# Side-chain substitutions in a minibinder against a Roadblock/LAMTOR2 domain-containing protein

The binder covers a largely helical surface on a Roadblock/LAMTOR2 domain-containing protein from Nitrososphaerota. Methionines and other nonpolar side chains run along this surface, with charged residues at its margins and a basic loop alongside.

Target sequence: MNNTLEFDELCDNILDINNNIQSVSIINKHGRPVERKTSDECSSQVTEQKIEMFFMQCVLTISMGRDFDTEFGEIGYVHVDRRNLSMFSFPVFDHIVLVTSKAAMSPITLAKKISTTIKKYKNSQHVGIHSLGEDTLSESPRQEMIQITST

Starting binder, 68 residues: MSIEELVEEVAKELKKTLDPKDKAFNKENWKKVVKVVAGFVEMFKNNGTVLSRQQISKLLKIMVERMQ

Co-folded model of the target and the binder:
């Protein structure tokens, strides 16, 4: 059973990583946000239509990238570097964790911290398709550590 | 060709690859899905992004699952 309170904690934990993080959104596989938290109340300049387009664009990017999972391994994350903002998309189970941040720190350093937080969340969850503690999923030892942010 | 016609064409091609016994194959659902996806395609186009046929196909799959 997926509990929205569990996503609530994940969003809070990600926001707490760094003061530069502006928003965290959990997007389901259908492009709908199931949880959103922000650290800044003045960030609502974007229309609801554009936000919906943006969420769907994130889902499509991940979905198209998964067509290469056999060749390149699974996506670790996608980073979009904008002039004033860094955007990160992390596939987590069948959801996407979308994080926006001011461009004030190394995106690689921030992405690693978010990934660690997500890993702790995954380890603490009982998901219907994942038994607790089963990391013996011994698909080939892929070059998971060689991440190419590609689509 | 109109956006709806393009999406319907992609939908027809996609349906050929689906299991005929799959409940997602429901004709009524596909009519609704085509309209919703055409709406997304038009919205992207009006904002300067032209979706590829592959992106439309994935969007169709997503919307069919929403109807489940």
């Amino acid at each position: 059973m997926n509990n929205t309170l569990e996503f609530d904690e994940l969003c809070d934990n990600i926001l707490d990583i760094n003061n530069n993080i502006q928003s965290v959104s959990i997007i389901n596989k259908h492009g709908r946000p199931v949880e959103r938290k922000t650290s800044d109340e003045c960030s609502s300049q974007v229309t609801e239509q554009k936000i919906e387009m943006f969420f769907m664009q994130c889902v499509l990017t991940i979905s198209m990238g998964r067509d290469f999972d056999t060749e390149f391994g699974e996506i670790g994350y996608v980073h979009v570097d904008r002039r004033n903002l860094s955007m990160f998309s992390f596939p987590v189970f069948d959801h996407i964790v979308l994080v926006t941040s001011k461009a004030a720190m190394s995106p690689i350093t921030l992405a690693k911290k978010i990934s660690t937080t997500i890993k702790k969340y995954k380890n603490s969850q009982h998901v219907g398709i994942h038994s607790l503690g089963e990391d013996t999923l011994s698909e080939s030892p892929r070059q998971e550590m060689i991440q190419i942010t590609s689509t | 060709m109109s956006i709806e016609e393009l999406v319907e064409e992609v939908a027809k091609e996609l349906k050929k690859t689906l299991d005929p016994k799959d409940k997602a194959f429901n004709k009524e659902n596909w009519k609704k899905v085509v309209k919703v996806v055409a709406g997304f395609v038009e919205m992207f186009k009006n904002n300067g992004t032209v979706l590829s046929r592959q992106q439309i196909s994935k969007l169709l799959k997503i919307m069919v699952e929403r109807m489940q």

The site spans target residues Q49 to D67 and the loop from K29 to R32, and the binder meets it with helices 2 and 3. All structures and changes in binding described here are computed, not measured. Each variant is made from, and compared with, the best design so far, called the reference. Substitutions always refer to the binder.

## 1. Q55->E/K61->V

This variant's predicted engagement with the target intensifies, and it becomes the reference. On helix 3, E55 rests against target M64 as the glutamine did, and position 61 makes no lasting contact before or after. Both substitutions make the binder more negative, but the contacts do not explain the gain.

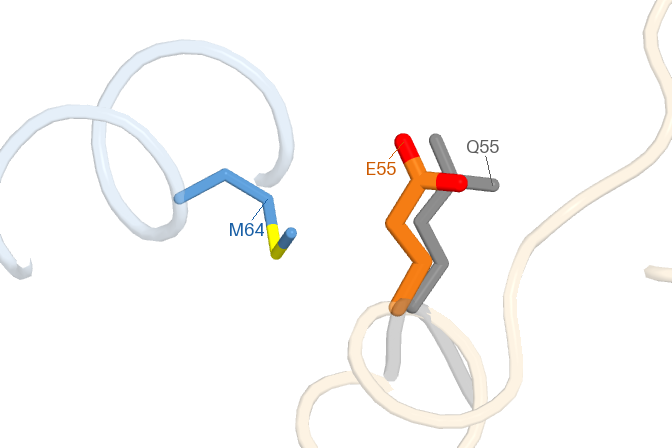
Q55->E beside target M64, with the old side chain gray, the new one orange and the target blue. These views use one predicted model apiece and draw its polar contacts as dashes; the text goes by what most predictions agree on, which may be fewer bonds.

## 2. G48->D/E65->Q/R66->Y

From what the model says, these substitutions greatly diminish binding, leaving no reliable pose. Loop residue G48 has no steady contact, but in the reference E65 hydrogen-bonds to target H30, while R66 bonds to that residue's backbone and lies against H30 and R32. Tyrosine removes a like charge near target R32, yet may be unable to reproduce arginine's backbone bond.

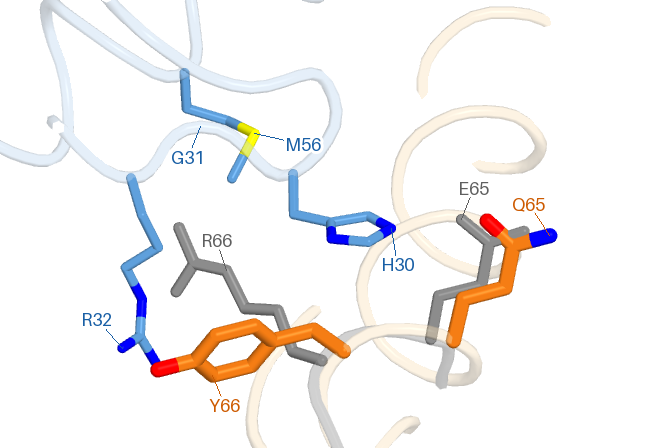
R66->Y/E65->Q laid onto the reference pose, with target H30, G31, R32 and M56.

## 3. I62->M/M63->K

When this pair enters the reference, predicted binding declines sharply and the binder's placement becomes uncertain. Both original residues, on helix 3, touch target M56, and I62 also meets H30. Methionine keeps position 62 nonpolar, whereas lysine at 63 brings charge to a hydrophobic contact, making it the likelier culprit.

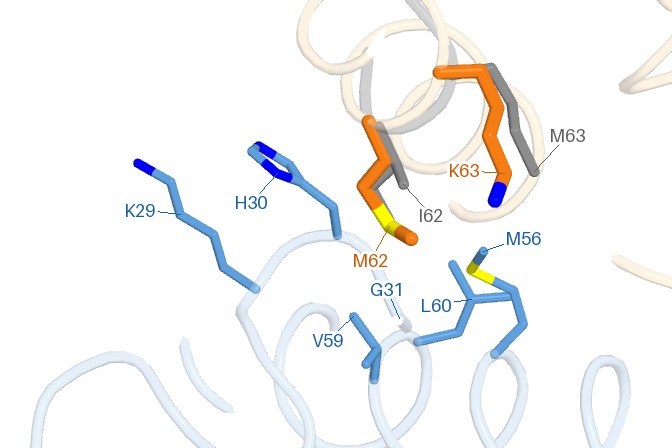
I62->M/M63->K overlaid on the reference pose, near target H30, M56, V59 and L60.

## 4. N47->H/R66->Y

The variant's engagement with the target likely fades drastically, and no dependable complex is predicted. N47, on helix 2, lies against target M53, where a histidine ring may fit less well. The loss of R66's bond to the target loop could equally account for the result.

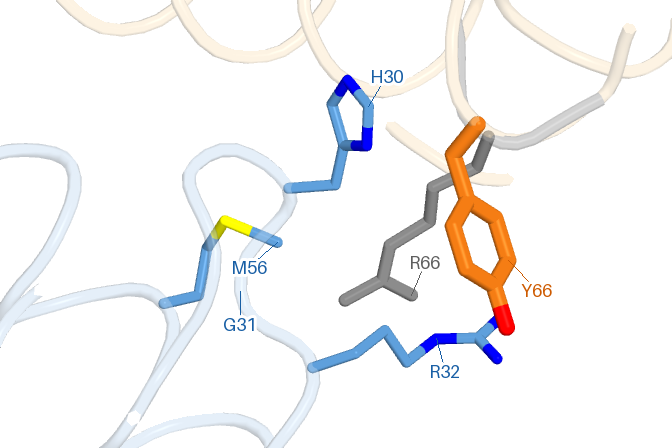
R66->Y placed on the reference pose, beside target H30, G31, R32 and M56.

## 5. F44->L/R66->Y

The model suggests that this pair severely weakens binding, with no trustworthy arrangement. F44, on helix 2, covers target M53 and Q57. Leucine is still hydrophobic but lacks the broad aromatic face that suits methionine. Its effect cannot be separated from that of R66->Y.

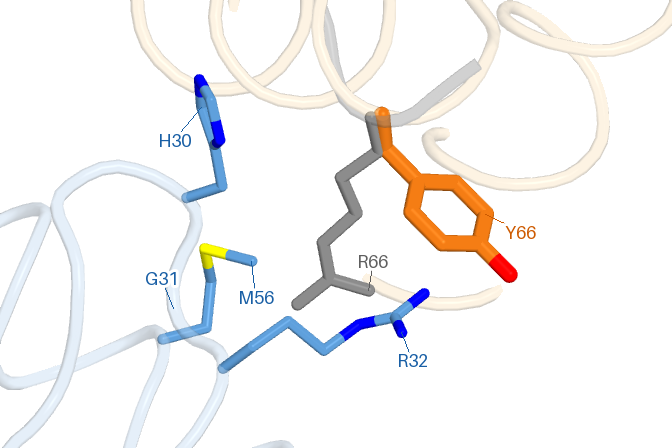
R66->Y superimposed on the reference pose, with target H30, G31, R32 and M56.

## 6. F44->R/T49->A/K58->P

With these substitutions, predicted binding falls steeply and the pose is unresolved. Arginine puts charge where F44 meets target M53, while binder loop residue T49 only grazes target Q57. K58 lies along target S63 and M64 and forms a salt bridge with D67. Proline cannot keep that bridge and probably distorts helix 3.

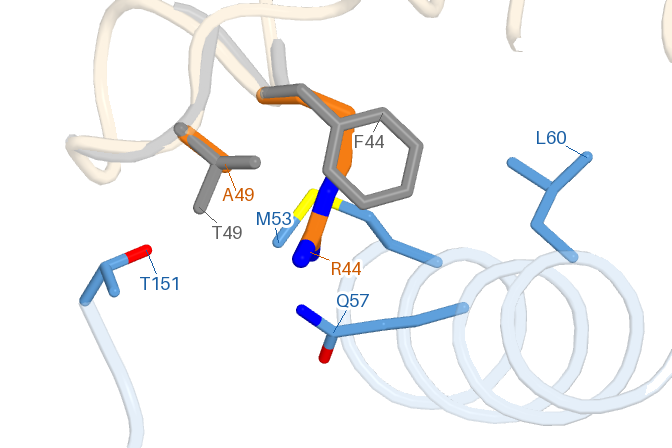
F44->R/T49->A laid onto the reference pose, near target M53, Q57 and L60.

## 7. G48->L/E55->D

Predicted engagement fades markedly for this variant, which the model cannot place reliably. Aspartate keeps the charge of E55 but may be too short to reach target M64. Although G48 makes no stable contact, the binder's loop may need the backbone freedom of glycine, a reading that also fits G48->D.

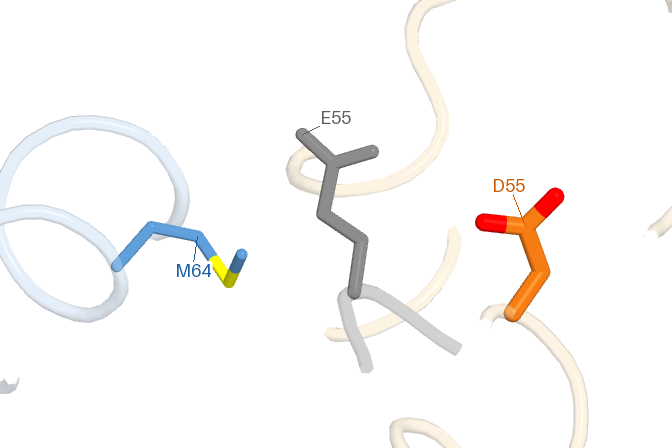
E55->D overlaid on the reference pose, beside target M64.

## 8. E13->D/L14->V

From what the model says, this pair enhances binding, and the variant becomes the reference. Both helix 1 side chains become shorter, and neither holds a contact with the target before or after. An indirect effect through the binder's fold is possible, but the interface offers no explanation.

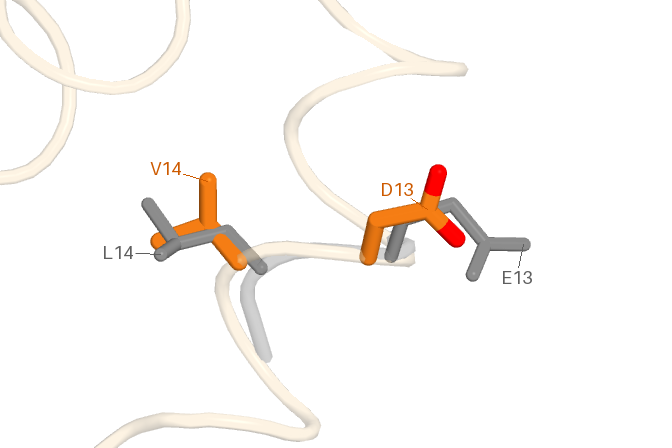
E13->D/L14->V, with no target residue near enough to be drawn.

## 9. Q54->D/E55->Q/R66->Y

When these enter the reference, modelled binding declines heavily, with no credible pose. Binder Q54 and E55 both touch target M64, and Q54 hydrogen-bonds to D67, which aspartate would probably repel. E55->Q restores the starting residue. R66->Y again accompanies a large loss, though never in isolation.

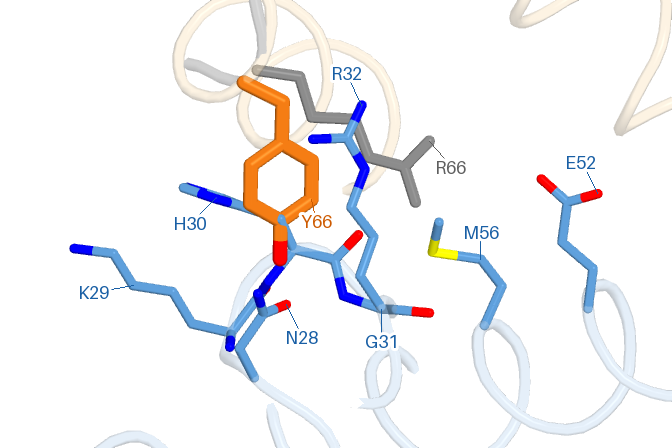
R66->Y placed on the reference pose, with target N28 to R32, E52 and M56.

## 10. A11->G/K23->L

This variant's predicted engagement with the target fades. Neither position, on helix 1 and in a loop respectively, has a steady target contact in either design. Glycine may loosen the helix, and leucine may suit the loop poorly, but the contacts leave the cause open.

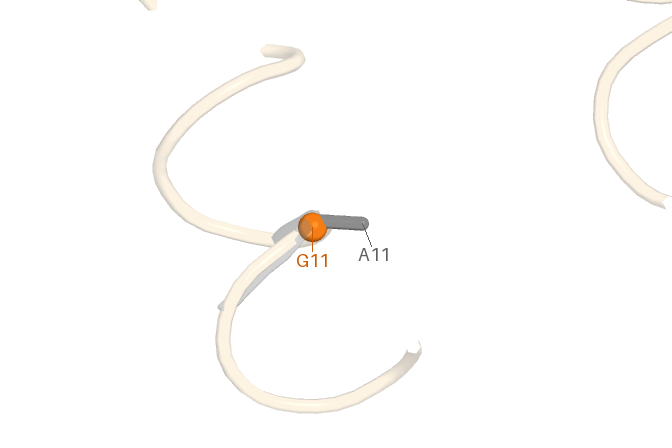
A11->G, with no target residue within drawing distance.

## 11. F44->Q/L51->E/R66->E

According to the model, these substitutions greatly diminish binding and leave the pose undetermined. Glutamate at 66 could complement target R32, but its side chain cannot donate a hydrogen bond to the H30 backbone. Glutamine also removes the aromatic cover of target M53, while binder loop residue L51, which has no lasting contact, becomes charged.

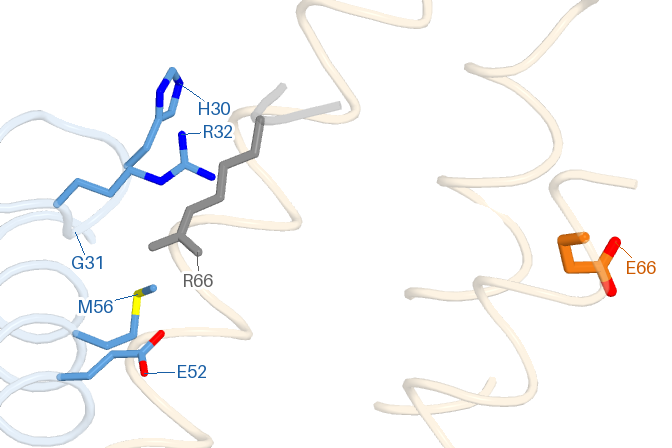
R66->E laid onto the reference pose, near target H30, R32, E52 and M56.

## 12. F40->R/N47->G/K58->E

Introducing this set sharply lowers predicted binding, and no reliable complex emerges. F40, on helix 2, rests on target E52 and M56; arginine might pair with the former but suits the latter poorly. Glycine removes the side chain touching target M53, and glutamate at 58 probably turns the attraction to target D67 into repulsion.

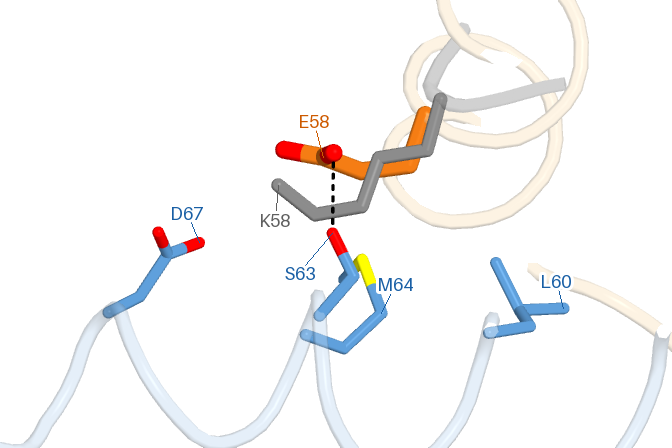
K58->E beside target L60, S63, M64 and D67.

## 13. F44->H/N47->D/E65->R

The variant's engagement likely fades severely, and its placement is unsettled. Histidine and aspartate make the binder's surface against target M53 more polar, which plausibly weakens packing. Arginine also replaces the glutamate that hydrogen-bonds to target H30, adding positive charge beside an already basic loop.

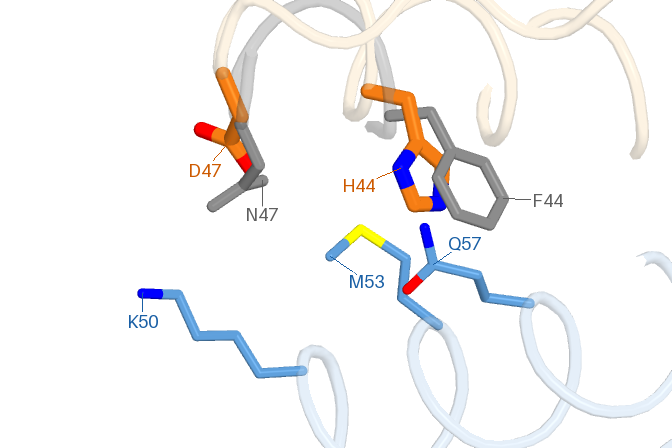
F44->H/N47->D overlaid on the reference pose, with target K50, M53 and Q57.

## 14. V34->L/F40->W/I62->V

The model indicates that these substitutions enhance binding, and the variant becomes the reference. W40 keeps the contacts with target E52 and M56 using a larger ring, and the smaller V62 still meets target H30 and M56. Position 34, on helix 2, remains without steady contact. The nonpolar fit around M56 may improve, although no single substitution can be credited.

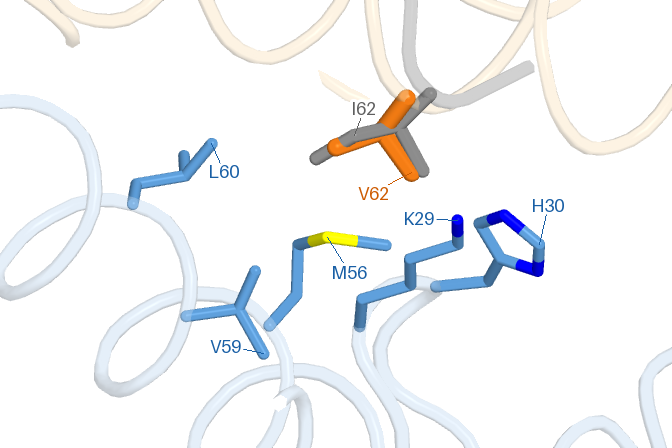
I62->V among target K29, H30, M56, V59 and L60.

## 15. K58->S/L59->E

With this pair in the reference, predicted binding drops steeply and the pose becomes unreliable. Serine cannot form K58's salt bridge to target D67. Binder L59 sits against target M56 and L60, so glutamate there would probably bury a charge among nonpolar groups.

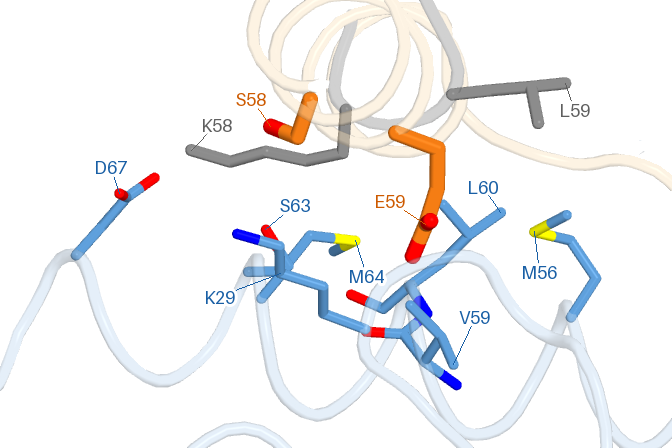
L59->E/K58->S placed on the reference pose, near target M56, L60, M64 and D67.

## 16. K58->P/E65->Y

Predicted engagement fades greatly, with no convincing arrangement of the complex. Proline again removes the bridge to target D67 and threatens helix 3, while tyrosine places a bulky ring where E65 touches target H30. Every replacement of K58 accompanies a large loss, consistent with a role for its length and charge.

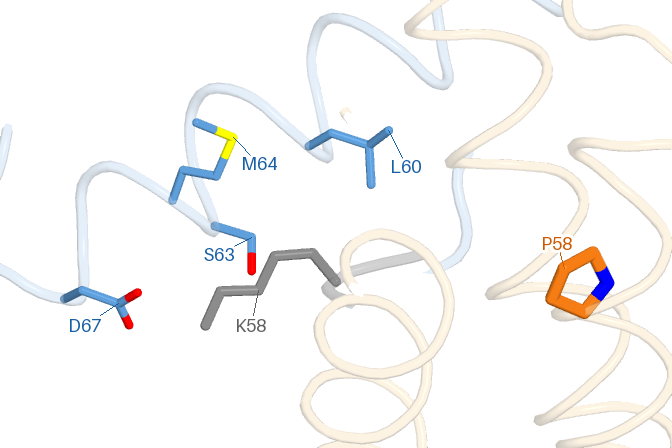
K58->P laid onto the reference pose, with target L60, S63, M64 and D67.

## What the target asks of a binder

The best design is variant 14, which carries E13->D/L14->V/V34->L/F40->W/Q55->E/K61->V/I62->V. It is predicted to bind far better than the start, with a confidently modelled interface.

Final sequence: MSIEELVEEVAKDVKKTLDPKDKAFNKENWKKVLKVVAGWVEMFKNNGTVLSRQEISKLLVVMVERMQ

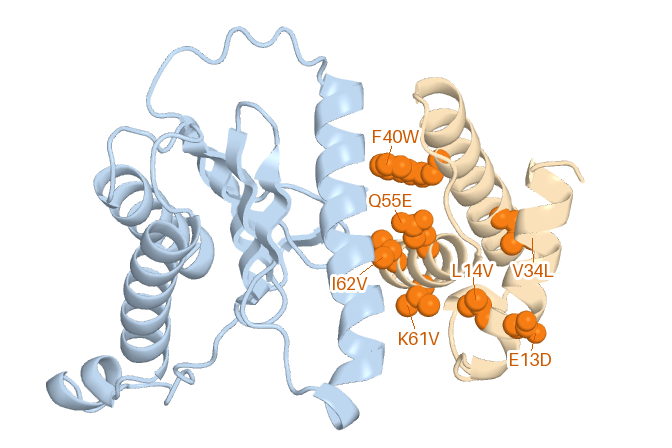
The final complex, with the target pale blue, the binder pale orange and side chains that differ from the start as orange spheres.

The predictions favor a nonpolar center. Target M56 is covered by an aromatic residue at binder position 40 and aliphatic residues at 59 and 62, while target M53 is met by binder M43, F44 and N47. At one edge, binder Q54 and E55 lie against target M64, and K58 pairs with target D67. At the other, binder E65 touches target H30 and R66 bonds to its backbone, despite the nearby charge of target R32.

The predictions disfavor variants that put charge against the methionines, introduce proline into helix 3, or replace binder F44, G48, K58 or R66. Because every variant combines substitutions, these preferences are inferences, and the best-supported course is to preserve the charged contacts while adjusting size conservatively within the nonpolar center.